# Mutating a minibinder against a bacterial LytTR domain

Target, a bacterial HTH LytTR-type domain-containing protein: MKIELKLDSSCKEPEVILICSKITQDIKALIRKISQETPRMLVGFKDDFVEILDEDDIVHIFTDSGKVIAATKQGKYVIRLRLYELEERLDKSSFVRISNSEIINLKKVKGFDLSFSGIICVMLTNGATTYVSRRYVAKIKQVLGI

Starting design, an 85-residue minibinder: SEYDAYAVVSDEDFDEMQRLRRRADEEGFAEVAEELAAFMRRLAERARAAGLPEAREEYEQYRAMYRDFRRRWLRANGLLDEDEQ

Structure prediction before any mutation:
Amino acid sequence: MKIELKLDSSCKEPEVILICSKITQDIKALIRKISQETPRMLVGFKDDFVEILDEDDIVHIFTDSGKVIAATKQGKYVIRLRLYELEERLDKSSFVRISNSEIINLKKVKGFDLSFSGIICVMLTNGATTYVSRRYVAKIKQVLGI
Amino acid sequence: SEYDAYAVVSDEDFDEMQRLRRRADEEGFAEVAEELAAFMRRLAERARAAGLPEAREEYEQYRAMYRDFRRRWLRANGLLDEDEQ
Repeated sequence: MKIELKLDSSCKEPEVILICSKITQDIKALIRKISQETPRMLVGFKDDFVEILDEDDIVHIFTDSGKVIAATKQGKYVIRLRLYELEERLDKSSFVRISNSEIINLKKVKGFDLSFSGIICVMLTNGATTYVSRRYVAKIKQVLGI
Repeated sequence: SEYDAYAVVSDEDFDEMQRLRRRADEEGFAEVAEELAAFMRRLAERARAAGLPEAREEYEQYRAMYRDFRRRWLRANGLLDEDEQ
């Protein structure tokens, strides 16, 4: 197997390119091994670019007009996974579902406002606010210990 | 029953309100005010037609959410013309 390292000053993130005539068992094993060294890879789409997202940069994830959108410090990205799949893949100690259409990152919450009966308002570090749907209020209260 | 309350105010209704709220944050409250008001009127009519305490309670939660968002938006933009609740 030929291994080539190419340095390109315009490259923002390292890339691995496998060039083969067909996908053999050895190639599948190599892909699995590379995937184990980079767990939690999450691919985001922004305009014409594809980027690997860092989970720690995600503030929240929501559906909008049939798309799953991850909001990060660097902007919004389309994720080609359903919210259910993301809920299973993301770190469950940090990411919690707050409605059928939204997941928040607890590490990116400024606070929770409980001033109104039966309503939980979530204030996020990027200045956004959102709300916990009725179905999820009991779960969020359990997470908060209240 | 709890099912009847959800039939009046569904998860899809919640998602619609959140979408309108996000649009208001991006485009301004005035751009969505009529749509939000129409949405709230539809929920009020459905809750009234259902005639159940659970349906009324669900509508009141959505109404409180709407008023909280509107108040926060007005204050953030220096346009607070009405007294809070």

The site lay mainly on the target's strands and loops. Target Y131, I119 and F116 offered nonpolar surface, surrounded by polar and charged residues such as N100, S101, K76, D113, R134 and R135. The binder met this site with its second and fourth helices.

All structures and binding effects described here, however plausible, were computed rather than measured. Each variant was made from, and compared with, the working design, meaning the best found up to that point.

## R19T

R19T left predicted binding about the same and was not kept. In helix 2, binder R19 had only grazed target D64 and S65, and threonine still grazed D64. Binder R22 gained a salt bridge to target E102, without evident benefit.

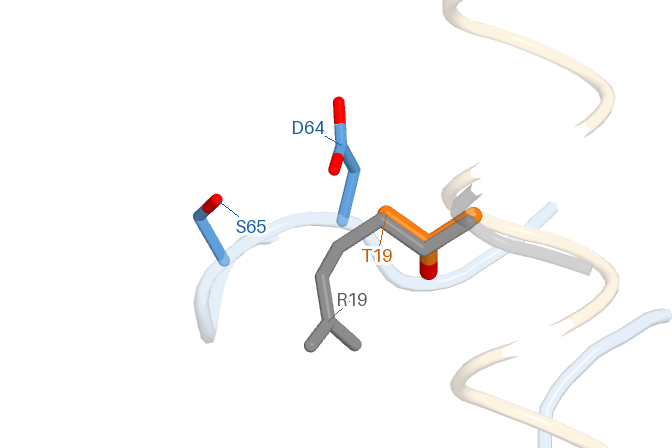
R19T beside target D64 and S65, with the old side chain gray, the new one orange and target residues blue. These views use one predicted model apiece and draw its polar contacts as dashes; the discussion ignores those that don't recur across predictions.

## A64V

By the score, A64V was level with the working design, so alanine stayed. This helix 4 alanine had no steady target contact, whereas valine reached target F116. Extra nonpolar contact did not by itself bring a predicted gain.

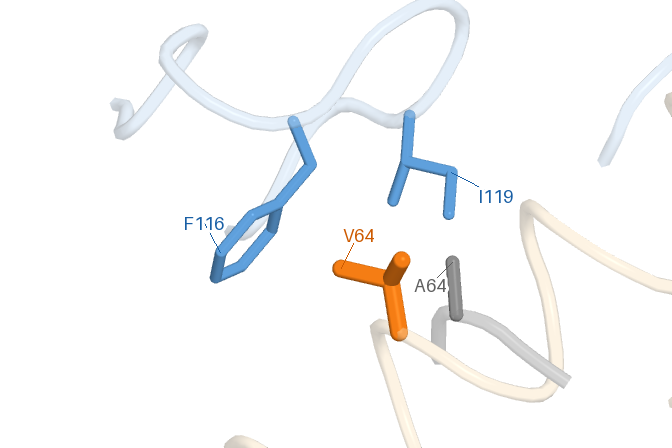
A64V with target F116 and I119.

## R22Q

R22Q was a poorer predicted binder and was discarded. From helix 2, binder R22 had rested against target F62 and hydrogen-bonded to the backbone of T63. With glutamine, the model could not place the binder confidently. Glutamine can donate hydrogen bonds but is shorter and uncharged, so arginine's reach or charge probably mattered.

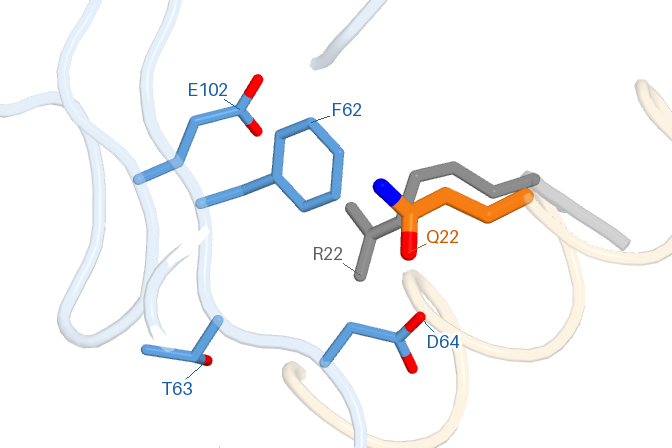
R22Q near target F62, T63, D64 and E102.

## Y6Q and F14L

Together, Y6Q and F14L gave a predicted loss and were dropped. Binder Y6, in helix 1, had made no lasting contact, while F14, in helix 2, had lain against target S99, Y131, V132 and S133. No reliable complex emerged. Losing the flat ring was a plausible cause, but Y6Q could also have disturbed the binder's fold.

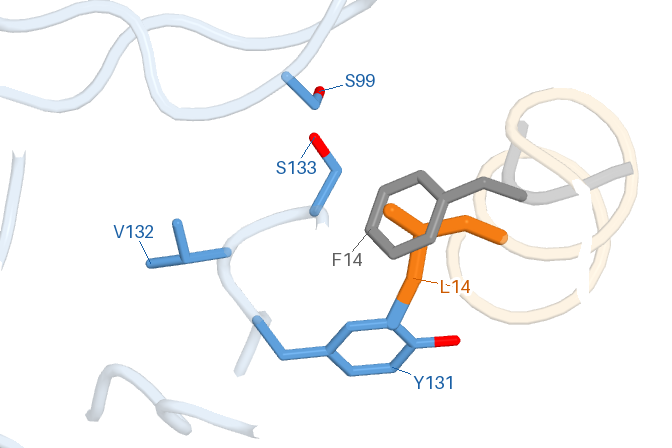
F14L among target S99, Y131, V132 and S133.

## D11Y and R22H

The variant carrying D11Y and R22H was less likely to bind, by the model, and was rejected. Its placement on the target was uncertain. Binder D11, in helix 2, had hydrogen-bonded to target N100 and formed a salt bridge with R135, which neutral tyrosine could not reproduce. Histidine lacked the reach of binder R22. Either mutation, or both, could have been responsible.

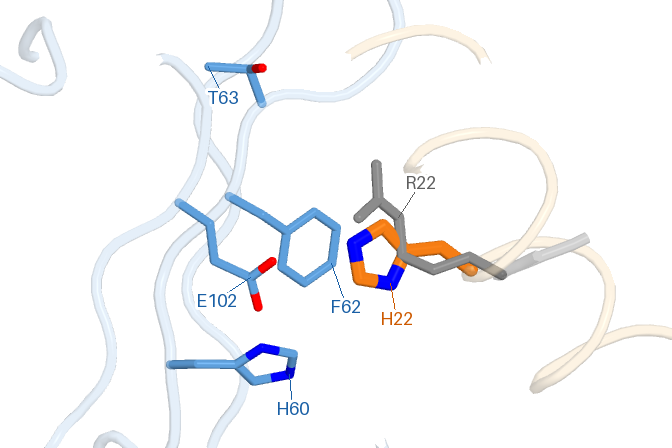
R22H near target H60, F62, T63 and E102.

## F14H

F14H was predicted to bind more tightly and became the working design. Histidine kept the phenylalanine's packing against target Y131 and S133, gave up S99 and V132, and added a hydrogen bond to the Y131 backbone. Binder Q18 also came to rest against Y131. A ring containing nitrogen probably suited this partly polar spot because it could both pack and satisfy an exposed backbone group.

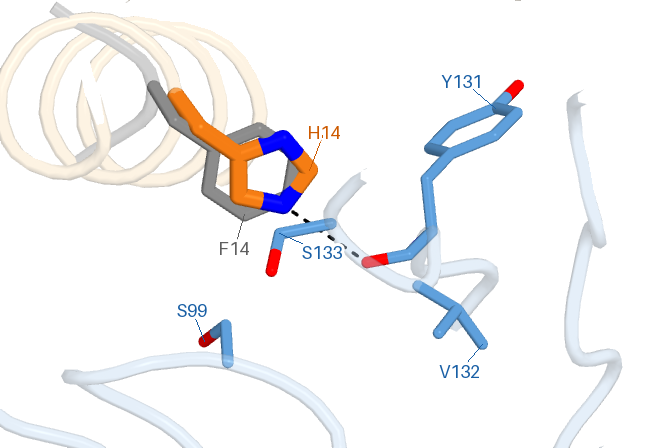
F14H among target S99, Y131, V132 and S133.

## R21F and M65I

Combining R21F and M65I produced a better predicted binder, and both were carried forward. In helix 2, binder R21 had hydrogen-bonded to target T130 and the T129 backbone while packing against T130 and Y131. Phenylalanine kept only the Y131 contact. In helix 4, isoleucine touched target I119 and Y131, as methionine had.

Nearby, binder Q18 left target Y131 to hydrogen-bond with T130, and binder D68 packed against Y131. Less flexible, nonpolar side chains may have fitted the tyrosine better, but neither mutation was tested alone.

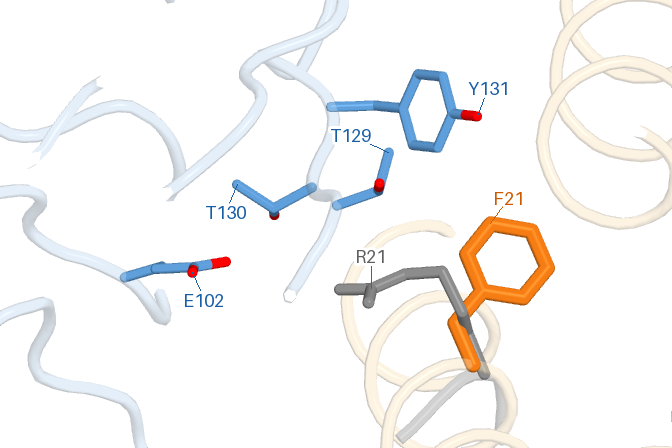
R21F with target E102, T129, T130 and Y131.

## Q18M

Q18M was superior by the score and joined the working design. The helix 2 glutamine had touched and hydrogen-bonded to target T130, whereas methionine lay against Y131. Binder Y3 also gained contact with target R134. Further nonpolar cover for the tyrosine seemed to outweigh the lost hydrogen bond, perhaps because an exposed polar group can bond to water instead.

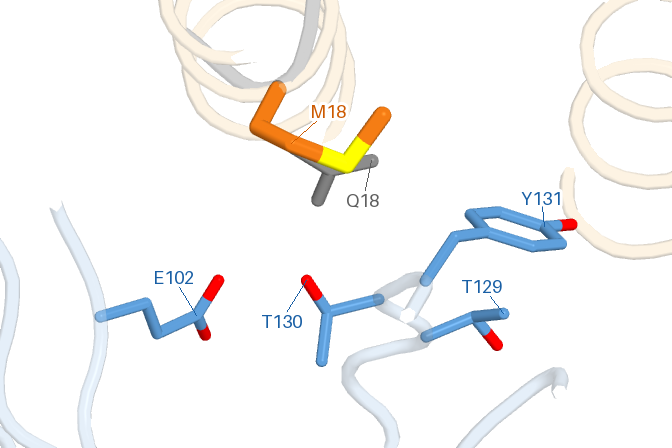
Q18M with target E102, T129, T130 and Y131.

## A64M

A64M brought no clear change in predicted binding and was set aside. In the current working design, binder A64 already touched target F116, and the longer methionine found no new partner.

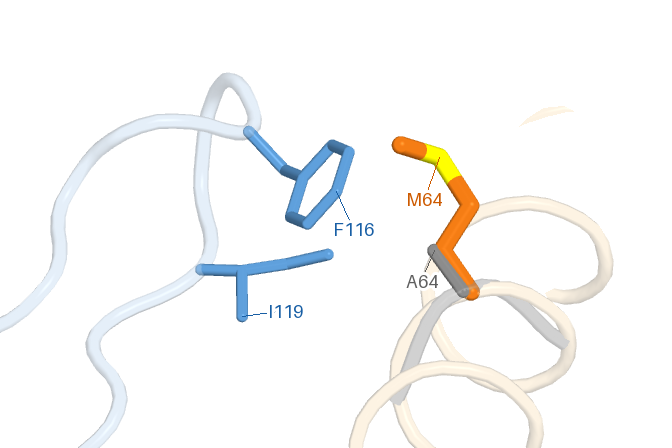
A64M beside target F116 and I119.

## F69Y

The model rated F69Y about as likely to bind as the working design, which kept its phenylalanine. Both helix 4 residues packed against target Y131 and hydrogen-bonded to it through their own backbone. The added hydroxyl gained no target contact, and binder Y3 lost touch with target R134.

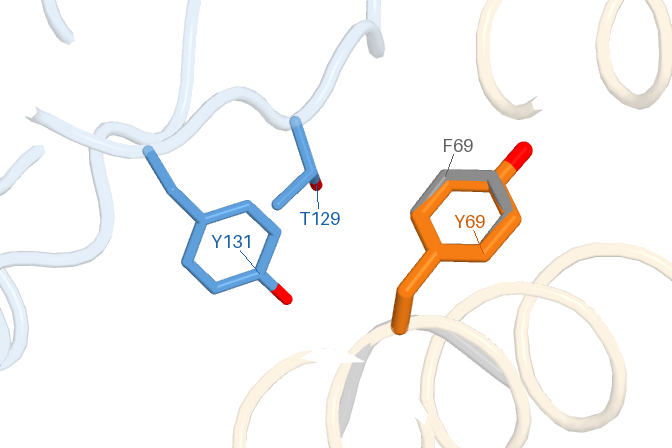
F69Y near target T129 and Y131.

## E2A and E82D

E2A with E82D was neither a predicted gain nor a loss, and neither mutation was retained. Binder position 2 lay in helix 1 and position 82 in a loop near the C terminus. Neither engaged the target steadily, before or after.

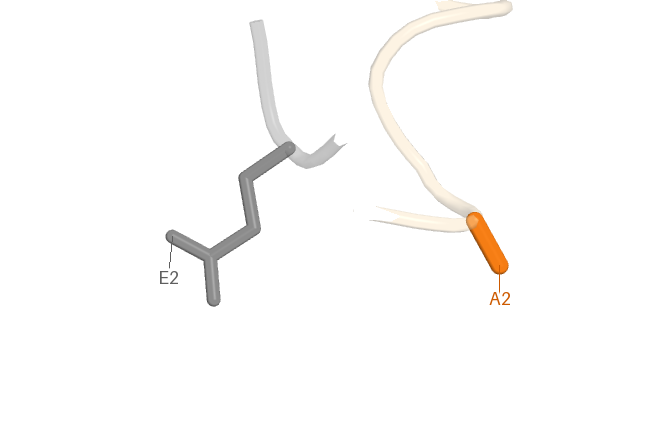
E2A, with the old binder laid onto the new pose and no target residue close enough to draw.

## A64L

A64L scored much like the working design and was not adopted. Leucine extended the alanine's contact with target F116 to I119, while binder Y3 lost its contact with target R134. As with valine and methionine, added bulk here was tolerated but unrewarded.

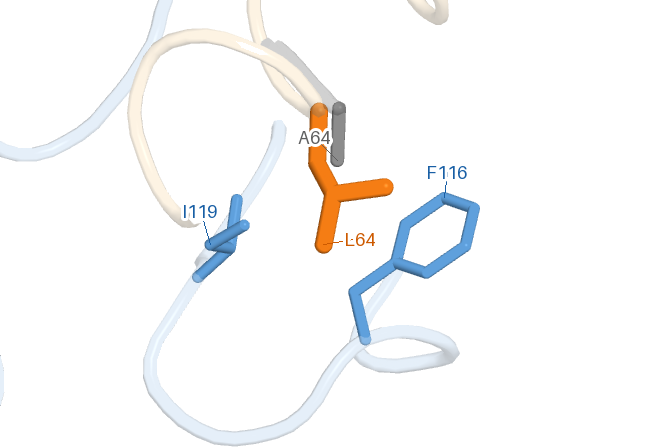
A64L beside target F116 and I119.

## A5E

Predicted binding was essentially unchanged by A5E, so alanine remained. Neither residue at this helix 1 position made steady contact with the target, and the new negative charge found no partner there.

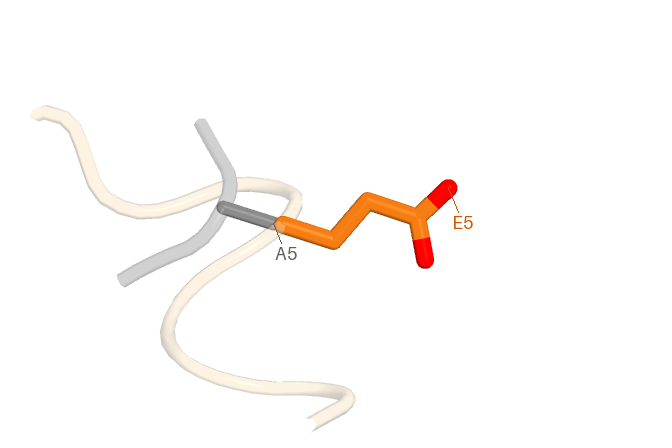
A5E, with no target residue near enough to be shown.

## A7S

A7S was a comparable predicted binder and was passed over. The alanine, in a binder loop, had no consistent target contact. Serine only brushed target R134, apparently too lightly to matter.

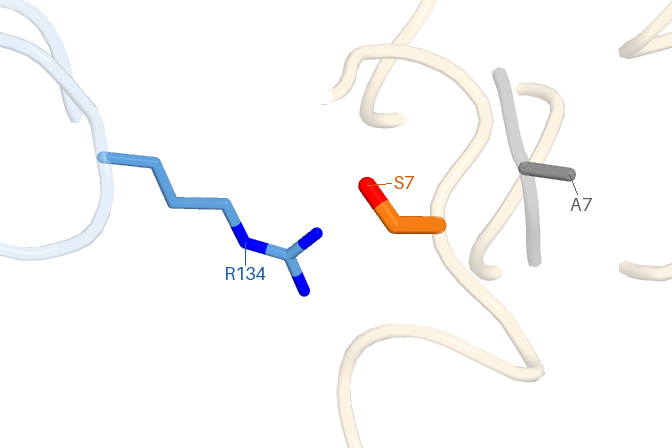
A7S near target R134.

## V32I

V32I made no appreciable difference to the score and was left out. Binder position 32 sat in helix 3, where neither valine nor the slightly larger isoleucine engaged the target.

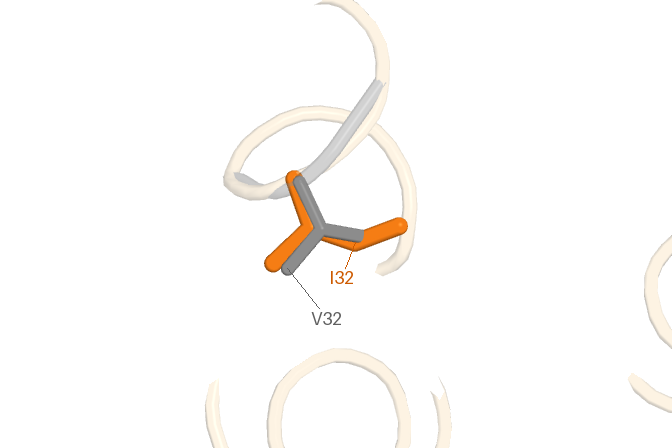
V32I, with no target residue within drawing distance.

## M18F and R22L

M18F with R22L was predicted to bind far more weakly and was discarded. The model found no dependable arrangement for the complex. Binder M18 had packed against target Y131, and R22 by now had a salt bridge to target E102 alongside its F62 and T63 contacts.

Leucine could supply neither the charge nor the side-chain hydrogen bond, consistent with the earlier predicted losses on replacing R22. A rigid phenylalanine at position 18 may also have crowded the interface, and the two effects could not be separated.

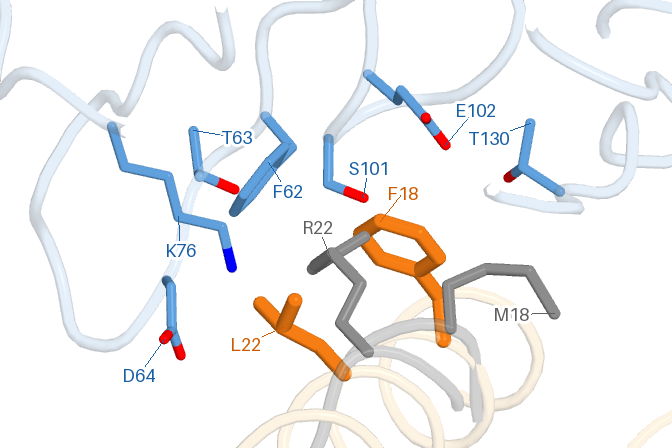
M18F and R22L with target F62, T63, D64, K76, S101, E102 and T130.

## I65V

I65V was predicted to bind about as well as the working design, and isoleucine was retained. Although smaller, valine preserved the packing against target I119 and Y131, suggesting some latitude in size at this position.

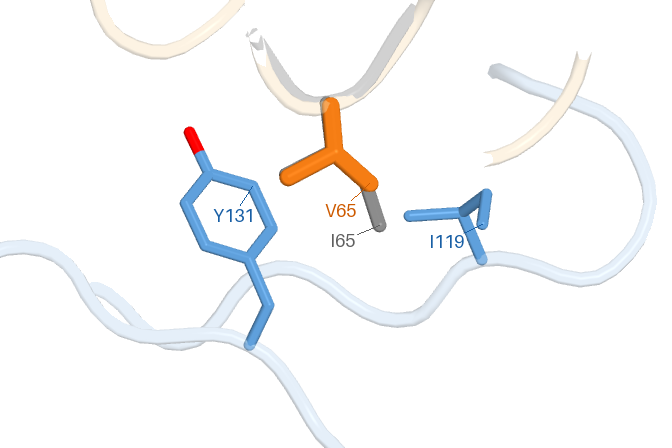
I65V against target I119 and Y131.

## The final design

The best design overall carried F14H, Q18M, R21F and M65I: SEYDAYAVVSDEDHDEMMRLFRRADEEGFAEVAEELAAFMRRLAERARAAGLPEAREEYEQYRAIYRDFRRRWLRANGLLDEDEQ

It was a far better predicted binder than the starting design, and its interface was modelled with confidence.

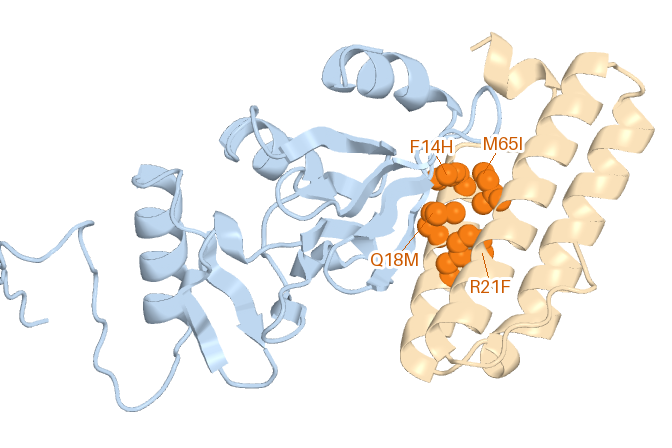
The final complex, with the target pale blue, the binder pale orange and side chains that differ from the start as orange spheres.

## What the predictions favored for this target

The predictions favored enclosing target Y131. Binder M18, F21, I65 and F69 supplied nonpolar packing, and D68 hydrogen-bonded to it. Position 14 did best with histidine, a ring that could also bond to the Y131 backbone. Position 65 accepted isoleucine or valine, and position 69 phenylalanine or tyrosine.

Around this center, the modelled interface relied on complementary polar groups. Binder R22 spanned target F62, T63 and E102, and every variant replacing it was a predicted loss, although only R22Q isolated the effect. Binder D4 and D11 paired with target R135, E58 with R134, E26 with K76, and R72 with D113. Binder D11 and D15 also hydrogen-bonded to target N100 and S101, respectively. None of these other pairings was tested alone.

The predictions argued against shortening or neutralizing binder R22. They also suggested caution over removing the ring at position 14, removing the acid at 11 or placing a bulky ring at 18, each seen only in a double mutant. Enlarging position 64, or altering residues with little or no target contact, offered no predicted gain.